# Antibody substitutions against a Bacillota divergent AAA domain protein

Target, possibly a single domain of the protein: MLRFENQNIEFKQEYMSDIQKEVMAFANAQGGTVLIGVRKDGMVMGVENPDEVMLQVENYLKDSLALDIMPFVSIRMIEVEEKQVVEIEVSTWTNRPYYLREKGLKPSGVYIRKGSSSQPMTDEGIYEMIVENSGKSFESS

Starting antibody Fv: VH: EVQLQQSGAELVKAGASVKLSCPASGLTFTSNDMHWVKQRPEQGLEWIGRIDFFLRVTKFDPKFQGKATITADTSSNTAYLQLSSLTSEDTAVYYCARQDNMPLLYWGQGTTLTVSS VL: DIQMTQSSSSFSVSLGDRVTITCKATEDIKMKVAWYQQKPGSAPRLLISGAKYLATGVPSRFSGSGSGKDYTLSITSLQTEDVATYYCQQTQSDSPTFGGGTKLEIK

Predicted starting complex, target first:
């Protein structure tokens, strides 16, 4: 049995269509890991068809998220307690905020990790992140 | 600020074992893993393996299977690299490094291991 | 496992030169490439992730490009502080292997 979720770890018992919000929220915050095949209480259930789940995740992230996130996402099968679990590692970089293509750069389309939950960003937060990242030009040494 | 404060240099006889430590500090880690990298004198970087602090899962490059063991103590936020049956080929600088979930962003200063005959 | 080859082990270079360092993978690594700079006596320093995205504080004269199996690191006006050894690393697989390194030397 695994420990509890935190600001960098999210458990999903099975593949769900809302996975892109969790991945985006980590990418817009401090990064993190989504484990598919783990219950919210930390019990390791495993995934029946891990290769199929990995492909579904990859395709859905490519299709639903704006800005190219895939270089900063690692999707793989790992073995935990003799069960197959799908691990999605998400790094953070200067290339943000990431957002849902269908919604755009507004609170309904931009999520960020706060504590153990993924929350919509405020309009002000989105604006500040865009300005901060645009203002971080390459500084010559 | 993330800091990796590797243990000091080691001089160890061939055939023995050694355990190198990498205590980590800094409270804003985005992942729970630590990587180990070997660099022989005037040579390139070789990835040894990693350990995930949360999952306690290790992975090794095939070249280091049976040579290296990676462990962690989550209470002290410290990773360890143990090398067994030391030979002159193990004389190297050993780095611990921590990723920001892919590339190795945070590196320790390295521990020099010298294996004497 | 995925092997990374840097075809040149060293270059003799002059200040102000444009320098291009190449790295080839044995299979498609989907832009999951990092580049590191290492100076003698120091740990490596991350320059680029995701094949083309500069790390914070890295001068704009550094750039990365490539796709599939073939990737490059470019320096467009070599400075004295750029004299170092450069390594690529693939992060596509669970065994993220390094290239053999390319050393820049002033001539």
């Amino acid at each position: 049995m695994l420990r509890f979720e935190n600001q960098n770890i999210e458990f999903k018992q099975e593949y769900m269509s809302d996975i892109q919000k969790e991945v985006m929220a980590f990418a817009n915050a401090q990064g993190g890991t989504v484990l598919i095949g783990v219950r919210k209480d930390g019990m390791v259930m495993g995934v029946e068809n891990p290769d199929e789940v990995m492909l579904q995740v990859e395709n859905y992230l490519k299709d639903s998220l704006a800005l190219d996130i895939m270089p900063f996402v690692s999707i793989r099968m790992i073995e935990v307690e003799e069960k197959q679990v799908v691990e999605i590692e998400v790094s953070t970089w200067t290339n943000r905020p990431y957002y849902l293509r269908e919604k755009g750069l507004k609170p309904s389309g931009v999520y960020i990790r706060k504590g153990s939950s993924s929350q919509p960003m405020t309009d002000e937060g989105i604006y500040e992140m865009i300005v901060e990242n645009s203002g971080k030009s390459f500084e010559s040494s | 600020e993330v800091q990796l404060q590797q243990s000091g240099a080691e001089l160890v006889k061939a055939g023995a074992s050694v355990k190198l430590s990498c205590p980590a500090s800094g409270l804003t880690f985005t992942s729970n893993d630590m990587h180990w990298v070997k660099q022989r004198p005037e040579q390139g970087l070789e990835w040894i393996g990693r350990i995930d602090f949360f999952l306690r899962v290790t992975k090794f490059d095939p070249k280091f299977q049976g040579k290296a063991t990676i462990t962690a103590d989550t209470s002290s936020n410290t990773a360890y690299l143990q090398l067994s049956s030391l030979t002159s080929e193990d004389t190297a600088v050993y780095y611990c490094a921590r990723q920001d979930n892919m590339p190795l962003l945070y590196w320790g200063q390295g521990t020099t291991l010298t294996v004497s005959s | 496992d995925i092997q990374m080859t840097q075809s040149s082990s060293s270059f003799s270079v002059s200040l102000g030169d444009r320098v291009t360092i190449t790295c080839k993978a044995t299979e498609d690594i989907k832009m999951k490439v990092a580049w590191y700079q290492q100076k003698p006596g120091s740990a490596p320093r991350l320059l680029i992730s995701g094949a083309k995205y500069l790390a914070t504080g890295v001068p704009s004269r550094f750039s990365g490009s490539g796709s599939g199996k073939d990737y490059t690191l470019s320096i467009t006006s070599l400075q004295t502080e750029d004299v170092a050894t450069y390594y690529c690393q693939q992060t596509q697989s669970d065994s993220p292997t390094f290239g053999g390194g390319t050393k820049l030397e002033i001539k």

The site combines target strands bearing Ile9, Arg76 and Glu89 with loops around Pro71 and Trp93. Initially, VH CDR-H2 lies against the target's N-terminal region, while VL CDR-L2 meets target Phe72, Trp93 and Asn95.

All structures and effects on binding are computed by a model, not measured. Each design modifies the template, meaning the best sequence so far. Numbering is sequential along each chain, and antibody residues are marked VH or VL.

## Design 1: VH F54D and VL Y53Q

What happens when two aromatic residues become polar?

Result: The modelled interface deteriorates. In the template, VH Phe54 rests against target Leu2, Arg3, Ile9 and Phe11, and VL Tyr53 against target Phe72, Trp93 and Asn95. The variant has no reliable pose. Lost nonpolar surface is a plausible cause, at either position.

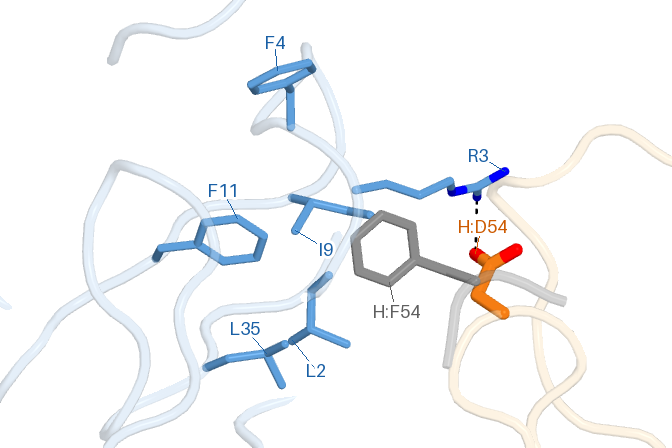
VH F54D near target Leu2, Ile9 and Phe11, with the old side chain gray, the new one orange and target residues blue. Only one of the repeated predictions is pictured each time, with dashes for its possible hydrogen bonds; the text counts only contacts that most of the models share.

## Design 2: VH N32Y and L55W, VL Y53N and L54F

How does redistributing aromatic rings affect the complex?

Result: The variant is less likely to bind, by the model. The substitutions disturb VH Leu55 against target Leu2, and VL Tyr53 and Leu54 at target Trp93; VH Asn32 has no stable partner. The new pose is too uncertain to assign blame.

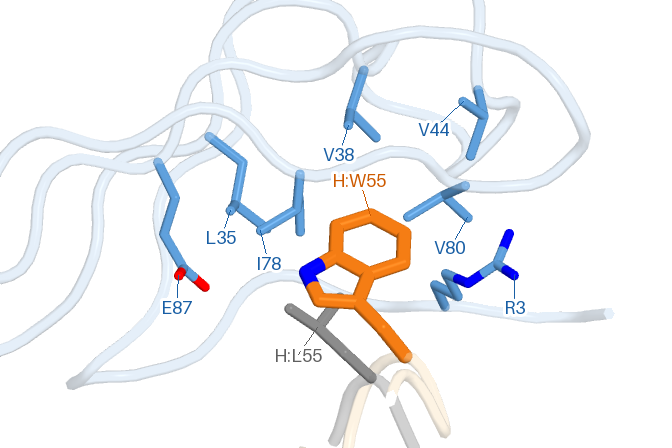
VH L55W near target Leu35, Ile78 and Val80.

## Design 3: VH T30N

Does an amide suit this CDR-H1 position?

Result: It is predicted to be advantageous and enters the template. VH Thr30 grazes target Asn8, whereas asparagine grazes target Asn6 and Ile9. Such faint contacts do not explain the gain.

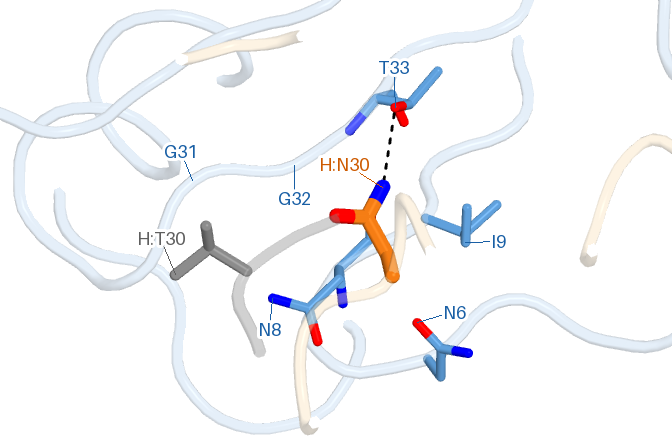
VH T30N near target Asn6, Asn8 and Ile9, with the old binder superimposed on the new pose.

## Design 4: VH F54W

What does a larger ring do in CDR-H2?

Result: It is predicted to be severely damaging. VH Phe54 sits against target Ile9 and Phe11, but tryptophan yields no dependable pose. The bulkier indole may be hard to seat in this template.

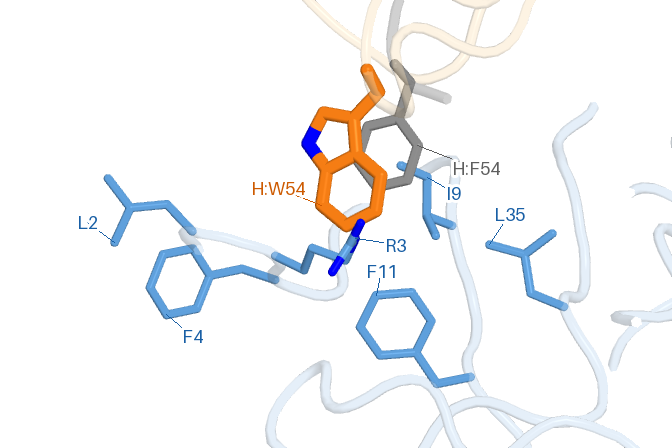
VH F54W near target Arg3, Ile9 and Phe11.

## Design 5: VH R56F and M102L

How do phenylalanine in CDR-H2 and leucine in CDR-H3 fare together?

Result: They are predicted to be tolerated without gain, so the template stays. Neither residue at VH 56 engages the target consistently. VH Met102 contacts target Ser91 and Trp93, while leucine contacts target Phe72 and Ser74, perhaps an even trade.

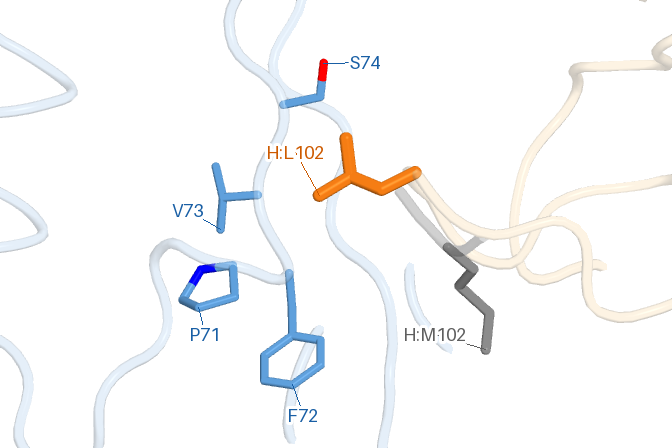
VH M102L near target Phe72 and Ser74, with the old binder superimposed on the new pose.

## Design 6: VH N32R and F54W

What happens when the tryptophan comes with an arginine in CDR-H1?

Result: The modelled interface improves, and both substitutions are kept. VH Trp54 retains phenylalanine's contacts with target Ile9 and Phe11 and adds Arg3 and Leu35. VH Arg32, replacing an unengaged asparagine, only brushes target Asn8. VL Leu54 gains a backbone hydrogen bond to target Thr94.

Since F54W alone fares badly, arginine makes the difference in this background, though its light contact does not show how.

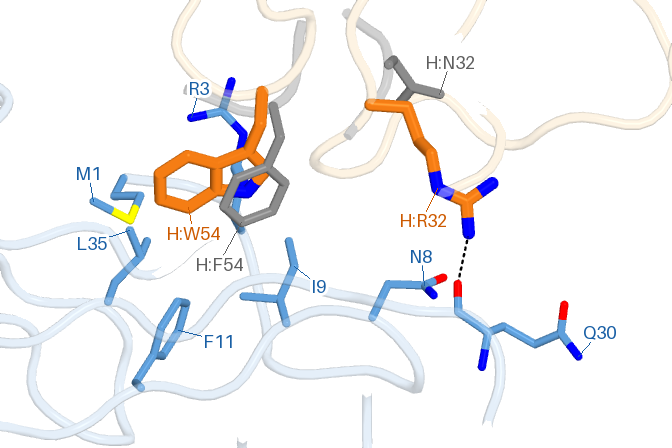
VH N32R and F54W near target Asn8, Ile9, Phe11 and Leu35.

## Design 7: VL Y53S and A55P

How does CDR-L2 respond to serine and proline?

Result: The pair is expected to hurt binding greatly. VL Ser53 still touches target Phe72 and Trp93, hydrogen-bonding to the latter, but loses tyrosine's contact with Asn95. VL Pro55, like alanine, meets target Trp93.

Although VH Gln99 gains a hydrogen bond to target Glu89, VL Leu46 leaves target Trp93 and VL Leu54 loses its bond to target Thr94. Either the missing ring or proline's constrained backbone could unsettle the loop.

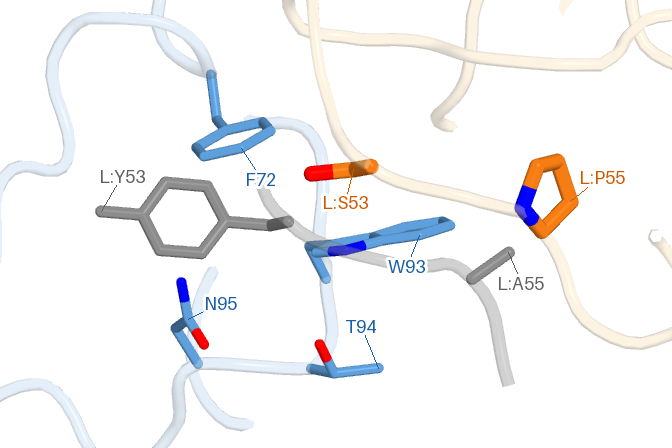
VL Y53S and A55P near target Phe72, Trp93 and Asn95.

## Design 8: VH R50K

Does it matter which positive residue sits here?

Result: Lysine is expected to help and is carried forward. VH Arg50 lies near the similarly charged target Arg76, whereas lysine has no regular partner. VL Lys32 gains contact with target Ser74, and VL Gln92 a backbone hydrogen bond to target Arg76. Reduced repulsion may let VL settle closer.

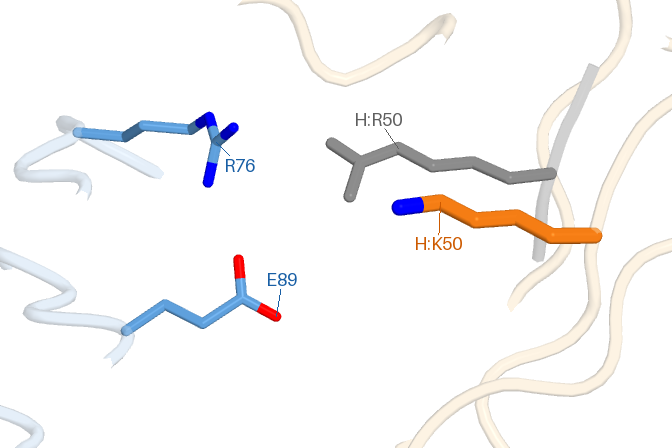
VH R50K near target Arg76 and Glu89.

## Design 9: VH R56F

What does this phenylalanine do by itself in the current template?

Result: Predicted binding weakens. Replacing VH Arg56 removes a positive charge near target Arg3, but the ring finds no partner. VH Lys50 approaches target Arg76, and the VL contacts gained in Design 8 vanish. That shift may outweigh new salt bridges from VL Lys30 and Asp94 to target Glu58 and Arg76, respectively.

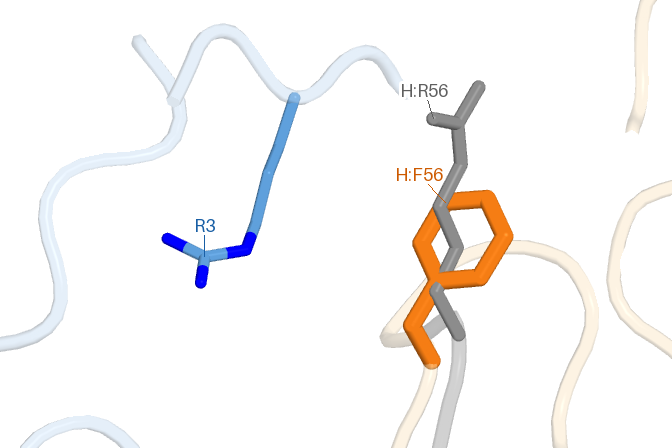
VH R56F near target Arg3.

## Design 10: VL A55H

How does histidine compare with alanine in CDR-L2?

Result: The model makes this variant less likely to bind. VL Ala55 nestles against target Trp93, and histidine does not. VL Leu46 also loses that tryptophan, while VL Met31 and Lys32 leave target Pro71. Despite gains elsewhere, the larger, polar side chain seems to displace VL.

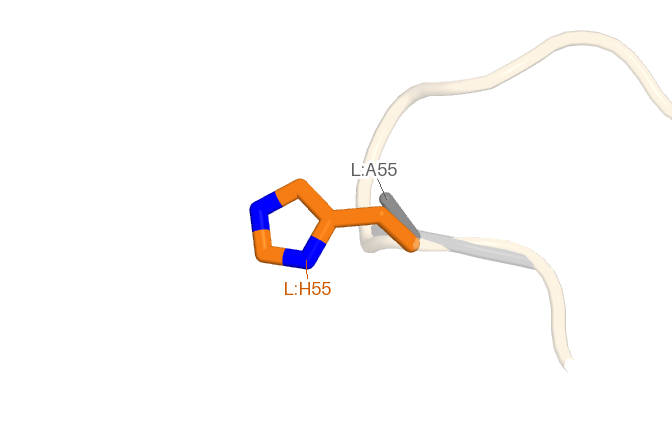
VL A55H, with the old binder superimposed on the new pose and no target residue close enough to draw.

## Design 11: VH Q99L

What follows from replacing a CDR-H3 amide with hydrocarbon?

Result: The modelled interface is about as good, and the template is retained. VH Gln99 only skims target Glu89, and leucine makes no lasting contact, so apparently little is at stake.

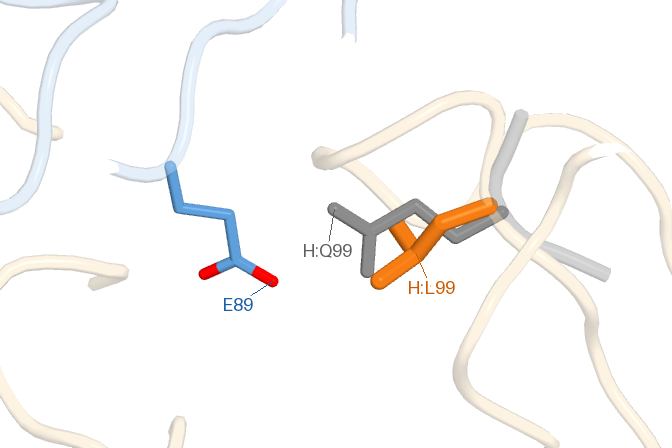
VH Q99L near target Glu89.

## Design 12: VH L55I and N101F, VL Y53N and T56I

How do these substitutions across both chains combine?

Result: The modelled interface deteriorates sharply. In the template, VL Tyr53 is firmly engaged around target Trp93. The others touch lightly: VH Leu55 at target Leu2, VH Asn101 around target Gly31 and Ser91, and VL Thr56 at target Thr94. No trustworthy pose emerges. Losing the tyrosine or crowding CDR-H3 could be responsible, but neither is isolated.

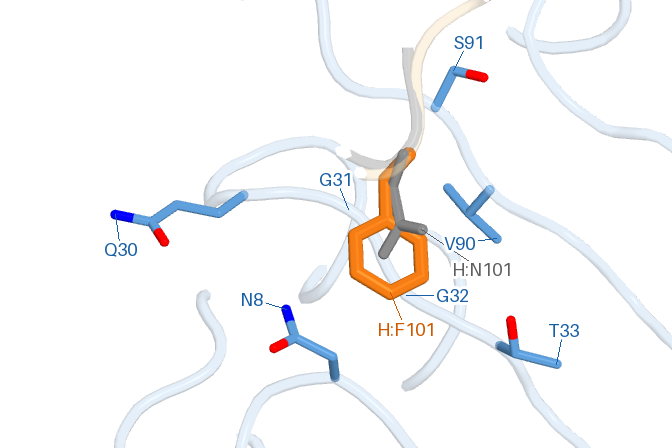
VH N101F near target Gly31, Val90 and Ser91.

## Design 13: VH M102L and VL D94Q

What is the effect of altering both CDR3 loops?

Result: The pair is predicted to be neutral and is not adopted. Either residue at VH 102 just reaches target Ser91. VL Gln94 lies against target Arg76 and hydrogen-bonds to it, where aspartate makes only slight contact, yet this brings no net benefit.

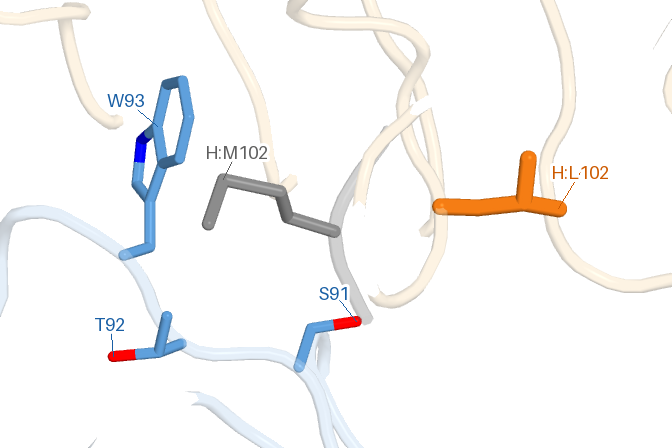
VH M102L near target Ser91, Thr92 and Trp93.

## Design 14: VH R32P

What does proline do in place of the CDR-H1 arginine?

Result: It is predicted to be highly damaging. In the current template, VH Arg32 hydrogen-bonds to target Thr33 and forms a salt bridge with target Glu87. Proline's side chain can do neither and merely grazes Thr33. The VL contacts from Design 8 also disappear. Arginine's reach and charge probably anchor this region, though proline may also distort the loop.

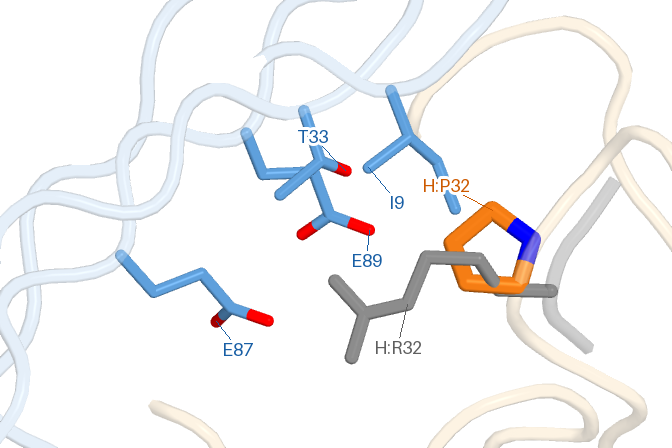
VH R32P near target Thr33, Glu87 and Glu89.

## Design 15: VL G50L

What happens when this CDR-L2 position gains a side chain?

Result: Leucine is expected to hurt. VL Gly50 lightly touches target Pro71 and Phe72. Leucine presses against Phe72, but VL Met31 and Lys32 lose target Pro71. Although CDR-H2 gains contacts, the added bulk may push CDR-L1 away.

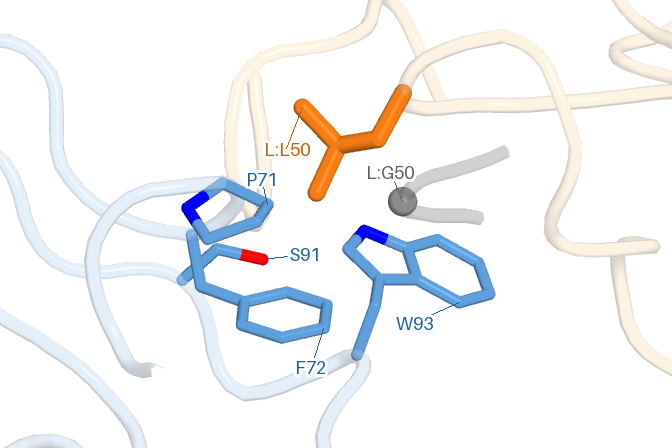
VL G50L near target Pro71 and Phe72.

## Design 16: VH F53Y, W54L and R56N, VL D94Q

How does a remodelled CDR-H2 combine with glutamine in CDR-L3?

Result: The modelled interface improves, and all four substitutions are kept. VH Tyr53, like phenylalanine, brushes target Arg3. VH Leu54 trades tryptophan's broad N-terminal footprint for target Ile9 and Thr33. VH Asn56 has no regular partner but removes the positive charge near target Arg3.

VL Gln94 again engages target Arg76 more closely than aspartate, while VL Gln92 loses its bond there. VH Leu55 gains target Ile78, and VH Met102 gains target Thr92. CDR-H2 may now sit better on the strands, but no single substitution can be credited.

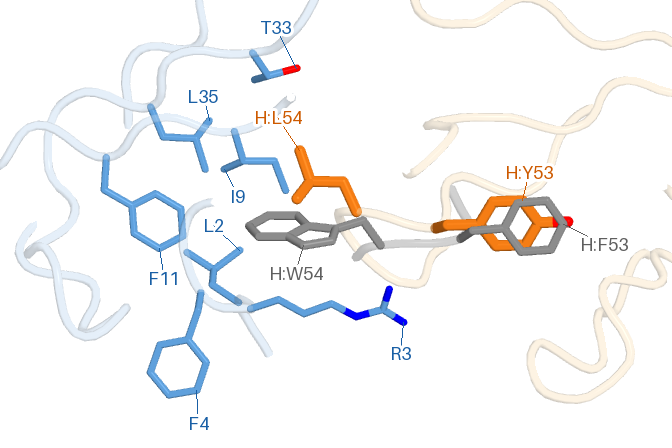
VH W54L and F53Y near target Arg3, Ile9 and Thr33.

## The resulting antibody

Design 16 is best overall, with a confidently modelled interface and much better predicted binding than the start. It carries VH T30N, N32R, R50K, F53Y, F54L and R56N, plus VL D94Q.

Final sequence: VH: EVQLQQSGAELVKAGASVKLSCPASGLTFNSRDMHWVKQRPEQGLEWIGKIDYLLNVTKFDPKFQGKATITADTSSNTAYLQLSSLTSEDTAVYYCARQDNMPLLYWGQGTTLTVSS VL: DIQMTQSSSSFSVSLGDRVTITCKATEDIKMKVAWYQQKPGSAPRLLISGAKYLATGVPSRFSGSGSGKDYTLSITSLQTEDVATYYCQQTQSQSPTFGGGTKLEIK

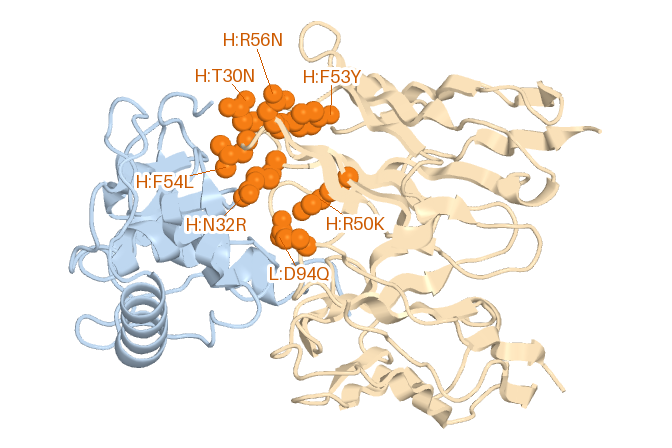
The final complex, with the target pale blue, the binder pale orange and side chains differing from the start as orange spheres.

## What this target wants

On VH, the predictions favor arginine at 32, reaching target Thr33, Glu87 and Glu89, with asparagine at 30. They prefer lysine to arginine at 50, near target Arg76. A hydrophobic residue at 54 covers target Ile9: leucine serves in the best design, while tryptophan depends on context.

On VL, they favor keeping Tyr53, Leu46 and the small Ala55 around target Trp93, and Gly50, which seems to leave room for Met31 and Lys32 at target Pro71. Every design replacing VL Tyr53 fares worse, though always alongside other substitutions. VL Gln94 can hydrogen-bond to target Arg76, but its separate benefit is unproven.

The predictions argue against proline at VH 32, bulk at VL 50 or 55, and new contacts that come at the expense of those around target Pro71 and Trp93.